# Side-chain swaps in a nanobody against a response regulatory domain

A leucine on one of the target's helices lay where the nanobody's framework, CDR1 and CDR3 converged. Around it, the site extended over nonpolar helical surface, a glutamate and neighboring loops. The target was a response regulatory domain-containing protein from an Acidobacteriota bacterium, possibly a single domain of it.

Target sequence: MPRVLIVDDQKFVRDALRDLLAAKEPYWELSEAANGHEAVDLVRRTTPEVVVLDIVMDGMGGVAAAYEIQAIAPETKIVFISTHYTVGEASIITHLVGTGAFVQKADTARLLIPTIKRLLEEAGQPA

Starting nanobody (VHH): QVQLVESGGGLVQPGRSLRLSCAASGYAARLLDMAWYRQAPGKQRELVASISVRGSTNYADSVKGRFTISRDNGKNTVYLQMNSLKPEDTAVYYCNVGGLPYWGQGTQVTVSS

Co-folded model of the target and the binder:
Amino acid sequence: MPRVLIVDDQKFVRDALRDLLAAKEPYWELSEAANGHEAVDLVRRTTPEVVVLDIVMDGMGGVAAAYEIQAIAPETKIVFISTHYTVGEASIITHLVGTGAFVQKADTARLLIPTIKRLLEEAGQPA
Amino acid sequence: QVQLVESGGGLVQPGRSLRLSCAASGYAARLLDMAWYRQAPGKQRELVASISVRGSTNYADSVKGRFTISRDNGKNTVYLQMNSLKPEDTAVYYCNVGGLPYWGQGTQVTVSS
Repeated sequence: MPRVLIVDDQKFVRDALRDLLAAKEPYWELSEAANGHEAVDLVRRTTPEVVVLDIVMDGMGGVAAAYEIQAIAPETKIVFISTHYTVGEASIITHLVGTGAFVQKADTARLLIPTIKRLLEEAGQPA
Repeated sequence: QVQLVESGGGLVQPGRSLRLSCAASGYAARLLDMAWYRQAPGKQRELVASISVRGSTNYADSVKGRFTISRDNGKNTVYLQMNSLKPEDTAVYYCNVGGLPYWGQGTQVTVSS
């Protein structure tokens, strides 16, 4: 059973992503965090297979959270989400963190689940 | 590669002001938290100020009301305005990508009569 952590400081976004994933992948175990610190704490306790992580959050931002997540749970896969980013920005962030797939928030209905499944298959996890 | 270059340090008298700049090459400034740290001789590096992606700021108690962090995402630059400088502010000031081990080379600030 893949465990997927959804991290965004906006409840509306978390609800929409949870509803999308639960409707299309009812056997995935979903959890949520409202900020970077909460996300890191949950990863330390539960080591989810995938974290869907908003870049733009107040307090601890998504890039800092991903960096810490990779240090404590290096097998956990990161999918960054953001309203907008360039290829250059994605490349820089991947360099800083050492990993990460990217999905624009506007594309999550189309691309999020296929992206998560690809990352799970690369890790040898059941999709 | 991410490169951070600090500037604006110098020797100033107590009560004066300085503005530090951190120019970033190849970093996605609008998507990153940024911070200023300082290290005085014989002391540990300490957080001075931070600014989040959304623009929220945080300050060390010793500088509140005197220092202001700001950013210009269009120029990939972060600033530290330092007013009412004291001898205790003497240190090398470092720019940092918040929460990550990416540092500039530092700029010296010396406050002395």

All structures and binding outcomes here were predicted by computer, and none was measured. Residues are numbered sequentially along each chain, without an antibody numbering scheme. Each candidate carried one swap in the binder and was compared with the reference, the best design up to that point.

## G98Y

The binder's G98, in CDR3, only grazed the target's A64. G98Y proved an upgrade to predicted binding, and the candidate became the reference. The tyrosine made no closer contact, so the interface did not explain the gain. Replacing a flexible glycine may have steadied the loop.

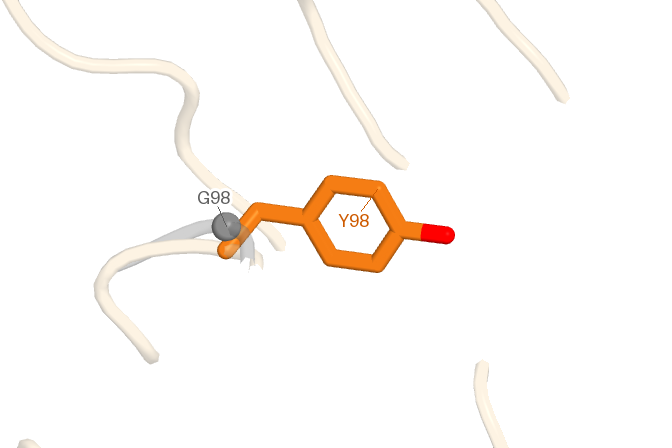
Close-up of G98Y, with no target residue near enough to draw; in the close-ups, the old side chain is gray, the new one orange and target residues blue. The close-ups each come from a single predicted structure, whose polar contacts are dashed; the description keeps to bonds found in a majority of the models.

## Y98L

The new Y98, still at the margin of the target's A64, was exchanged for leucine. Following Y98L, the binder was predicted to bind more weakly, and tyrosine stayed. Leucine was equally peripheral. Elsewhere, the binder's R54 gained a salt bridge to target D58, but its S52 and S56 lost their hydrogen bonds to that aspartate and its L100 left target V63. The effect was probably indirect.

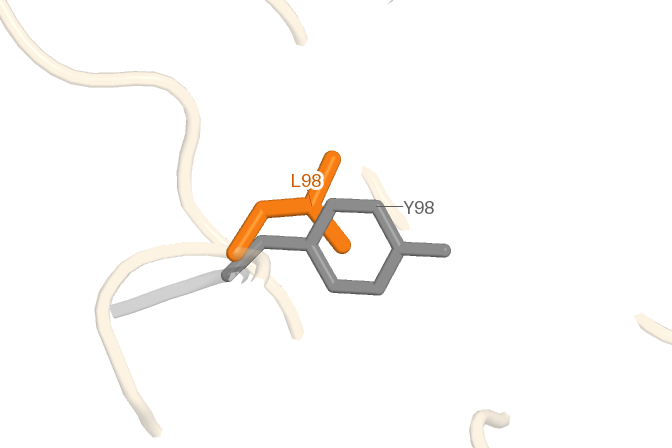
Close-up of Y98L, with no target residue within drawing range.

## R30N

In CDR1, R30 formed a salt bridge with the target's E89 and a hydrogen bond to the backbone of its H84. R30N brought a large loss of predicted affinity and was discarded. Asparagine merely brushed E89, and the binder's S52 and R54 lost contacts with target D58. Short and neutral, asparagine presumably lacked both the reach and the charge that arginine had supplied.

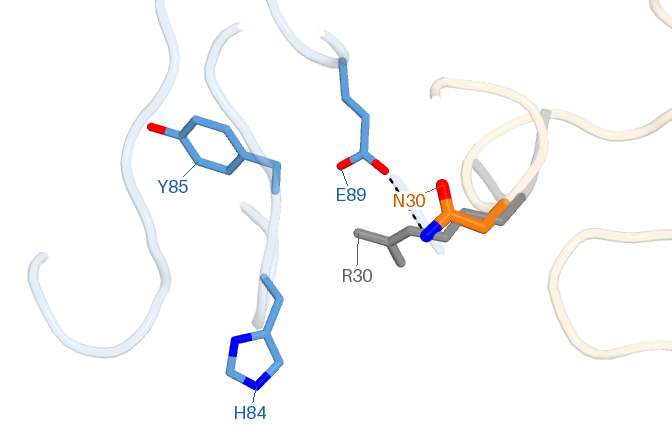
R30N beside target residues H84, Y85 and E89.

## R54G

The CDR2 residue R54 formed a salt bridge with target D9, hydrogen-bonded to the backbone of V56 and lay along V56, M57 and D58. When it was changed to glycine, modelled binding improved, and R54G was carried forward. Glycine only skimmed M57 and D58, but the binder's S52 now met target G59, and its S56 gained a backbone hydrogen bond with D58. Removing the long side chain may have let CDR2 settle against the target loop, outweighing the lost salt bridge.

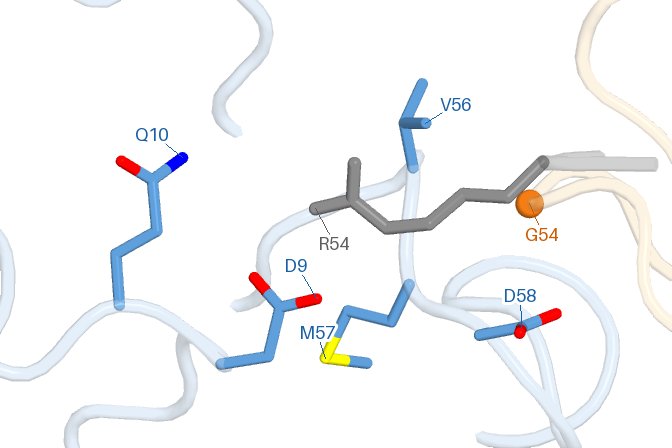
R54G with the target's D9, Q10, V56, M57 and D58.

## L100W

In the reference, L100 of CDR3 nestled among the target's V63, A64, Y67 and L96. L100W amounted to a severe downgrade in predicted binding and was dropped. Tryptophan retained only L96. The binder's G99 gained a backbone hydrogen bond with target Y67 and its D33 reached A64, while CDR2 lost hydrogen bonds to D58. The indole was probably the wrong shape for this hollow, shifting the surrounding contacts.

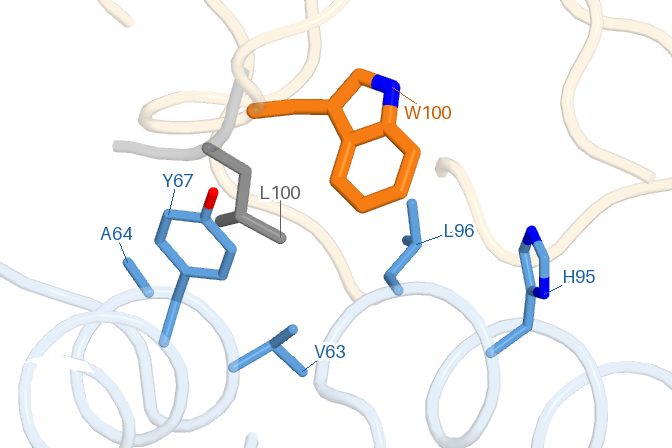
L100W among target residues V63, A64, Y67, H95 and L96.

## L100A

The same leucine, spanning target V63, A64, Y67 and L96, was shortened to alanine. After this swap, computed binding was far weaker, and the reference stood. Alanine touched Y67 alone, and CDR2 again lost hydrogen bonds to the target's D58. A methyl group apparently left too much of the nonpolar surface uncovered.

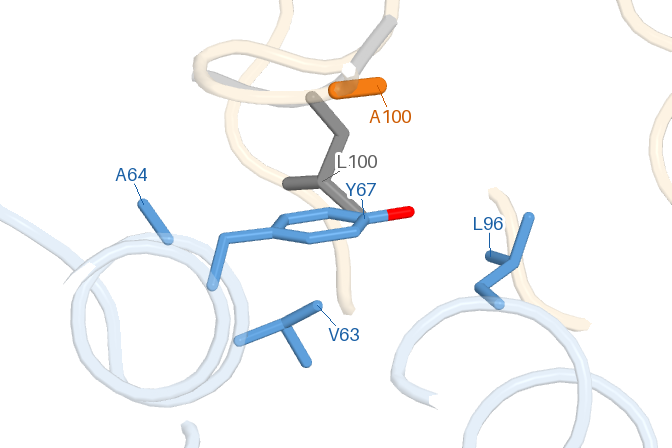
L100A with V63, A64, Y67 and L96 of the target.

## L32F

The CDR1 residue L32 rested against the target's V63 and L96. With L32F, predicted affinity fell steeply, and leucine was kept. The candidate could not be placed reliably on the target, so its contacts could not be read. A rigid ring may have been too bulky for the space between these helical residues.

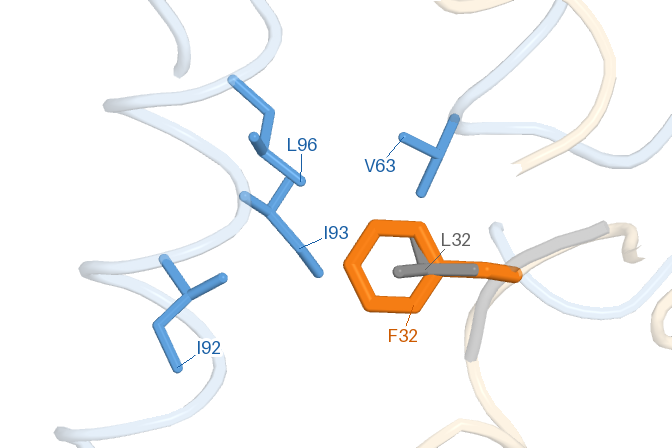
L32F shown with target residues V63, I92, I93 and L96.

## Y98N

Y98, with its glancing contact to target A64, was next replaced by asparagine. The predicted consequence was impaired binding, and the reference was unchanged. Asparagine also just grazed A64, leaving the loss unexplained by contacts. Since tyrosine had outperformed glycine, leucine and asparagine, its ring may have supported the binder's own loop structure.

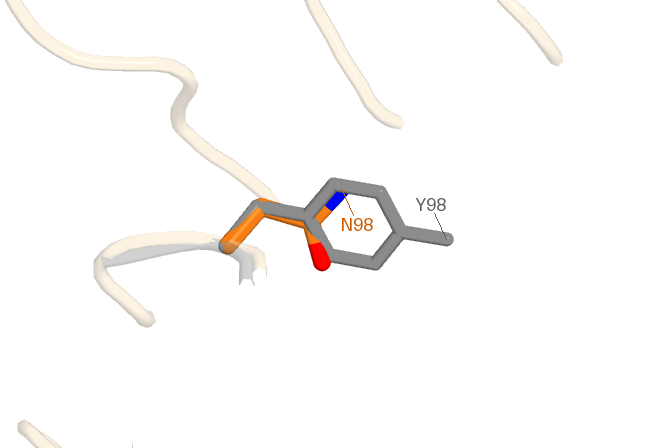
Close-up of Y98N, where no target residue lies close enough to appear.

## L31E

L31 of CDR1 sat against the target's I55, E89 and I93. L31E was a major downgrade for modelled binding and was not retained. No dependable binding arrangement emerged. Glutamate would have placed a negative charge between isoleucines and beside the acidic E89, so desolvation and repulsion were both plausible penalties.

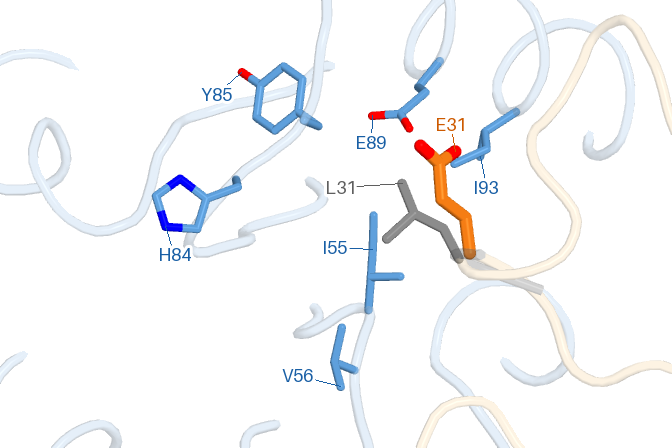
L31E laid onto the earlier design's pose, with target residues I55, V56, H84, Y85, E89 and I93.

## Y102N

In CDR3, Y102 leaned on the target's L96 and hydrogen-bonded to its backbone. Following Y102N, the binder was expected to bind much more weakly, so tyrosine remained. Asparagine made no persistent target contact, and the binder's V2 also lost L96, amid shifts around D33 and S52. The small amide probably could neither cover the leucine nor reach its backbone.

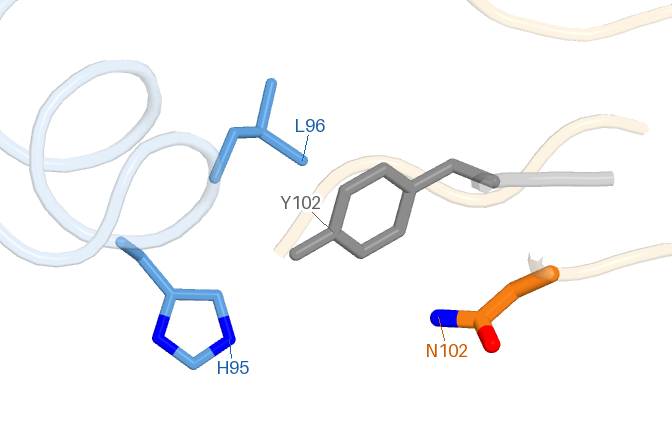
Y102N next to the target's H95 and L96.

## L100F

Phenylalanine was tried in place of L100, which contacted target V63, A64, Y67 and L96. The swap produced a large predicted affinity loss and was set aside. The ring kept Y67 and L96 but missed V63 and A64, and CDR2's hydrogen bonds to target D58 were lost. Taken with tryptophan and alanine, this suggested that leucine's size and branched shape mattered beyond simple hydrophobicity.

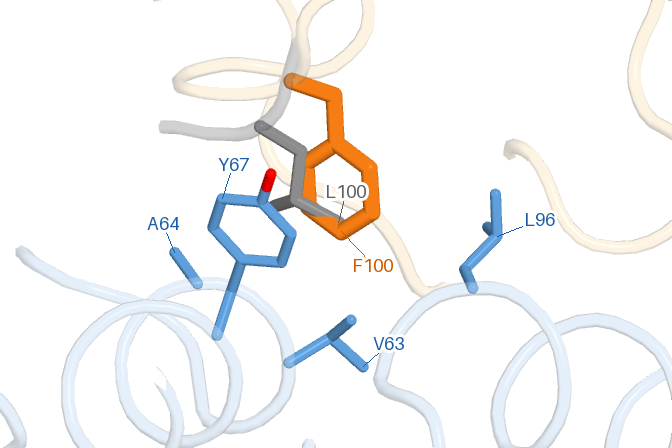
L100F amid target residues V63, A64, Y67 and L96.

## G26T

G26, in CDR1, made only faint contact with the target's I92. Changing it to threonine enhanced predicted binding, and this candidate became the reference. Threonine packed against I92, although the binder's S56 lost a hydrogen bond to target D58. The small branched side chain likely covered nonpolar surface that glycine had left open.

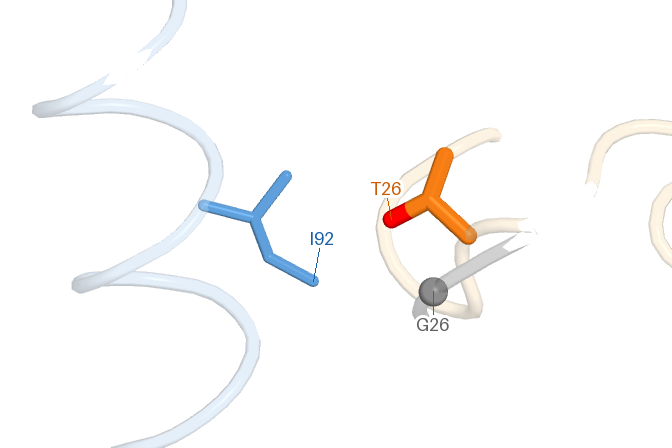
G26T alongside the target's I92.

## S52Y

The CDR2 residue S52 hydrogen-bonded to target D58 and touched G59. S52Y registered as an upgrade in computed binding and was carried forward. Tyrosine lay across G59 and M60. The serine's hydrogen bond was gone, as was one from the binder's S56 to the G59 backbone. Broad contact between the ring and this glycine-rich loop seemingly repaid the loss of polar contacts, which compete with water.

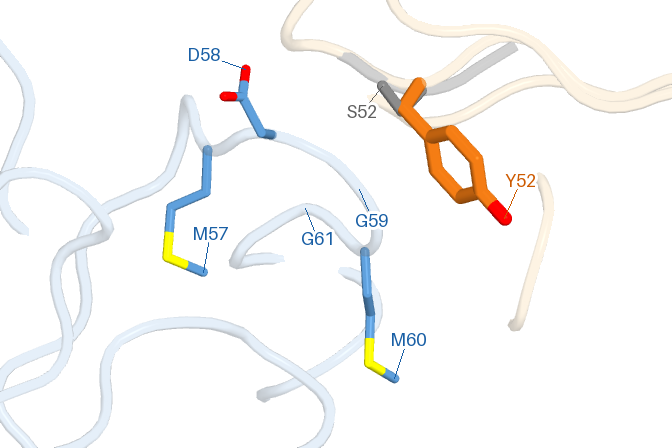
S52Y with target residues M57, D58, G59, M60 and G61.

## Y102W

Y102, which engaged the target's L96 through both packing and a backbone hydrogen bond, was enlarged to tryptophan. The binder was then predicted to bind more weakly, and the swap was dropped. Tryptophan preserved the packing without the hydrogen bond. The binder's Y27 gained target I92, but its Y52 lost M60 and its L100 lost L96. Together with the steeper decline for asparagine, this suggested that the ring and the hydroxyl both contributed.

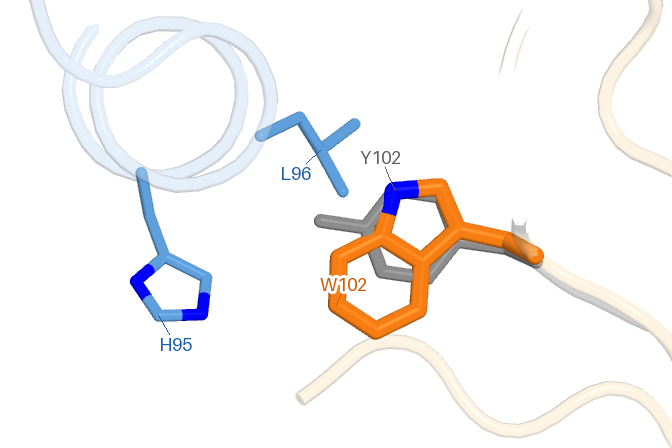
Y102W near H95 and L96 of the target.

## D33R

In CDR1, D33 formed a hydrogen bond with the backbone of target G61. D33R gave a sharp drop in predicted affinity, and aspartate was kept. The nanobody adopted a different pose, with arginine against the target's Y85. A short carboxylate is well suited to accepting a hydrogen bond from a backbone amide, and the long, positive arginine probably could not fill that role.

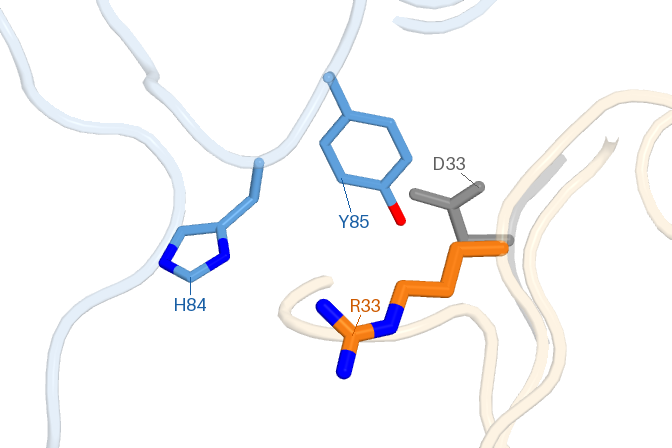
D33R with the old binder laid onto the new pose, showing target residues H84 and Y85.

## L32M

L32, lodged against the target's V63 and L96, was exchanged for methionine. There was essentially no net effect on modelled binding, and the reference was retained. Methionine kept the same partners, though the binder's L100 lost touch with L96. Its flexible chain could presumably adapt to a space that phenylalanine's ring could not.

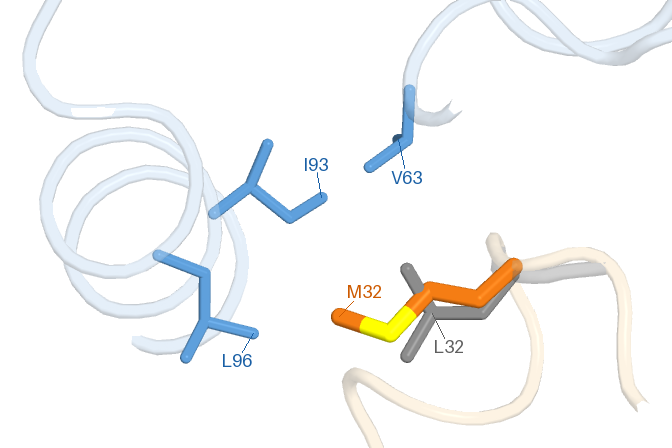
L32M with the target's V63, I93 and L96.

## The resulting design

The best design combined G26T, S52Y, R54G and G98Y. Its predicted binding was far better than that of the starting nanobody, and its interface was modelled with confidence.

Final sequence: QVQLVESGGGLVQPGRSLRLSCAASTYAARLLDMAWYRQAPGKQRELVASIYVGGSTNYADSVKGRFTISRDNGKNTVYLQMNSLKPEDTAVYYCNVYGLPYWGQGTQVTVSS

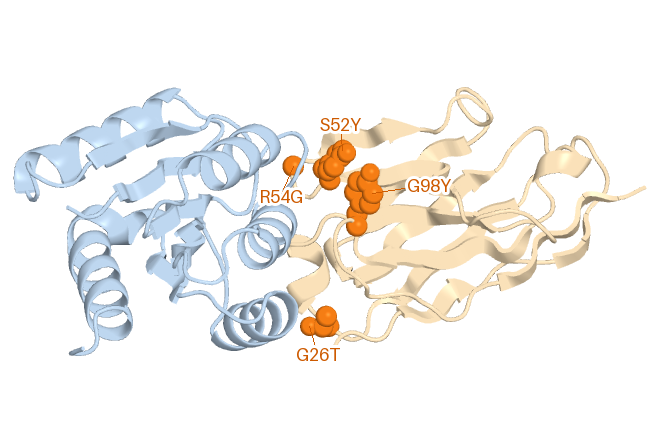
The whole final complex, with the target pale blue, the binder pale orange and side chains that differ from the start as orange spheres.

## What the target asked of a binder

The predictions favored closely fitted aliphatic side chains over the target's helices: binder L31 against I55 and I93, leucine or methionine at 32 against V63 and L96, and L100 across V63, A64, Y67 and L96. Threonine at 26 extended this coverage to I92. Aromatic swaps at 32 and 100, alanine at 100 and a negative charge at 31 were all strongly disfavored.

The favored polar anchors were the binder's R30, paired with target E89 and the H84 backbone, D33 at the G61 backbone, and Y102, which both covered L96 and bonded to its backbone. Every replacement tried for these anchors weakened predicted binding.

Along the target's loop from V56 to M60, the models preferred tyrosine at binder position 52 and glycine at 54, even at the cost of hydrogen bonds and a salt bridge. They also favored tyrosine at 98, for reasons that direct contact did not reveal.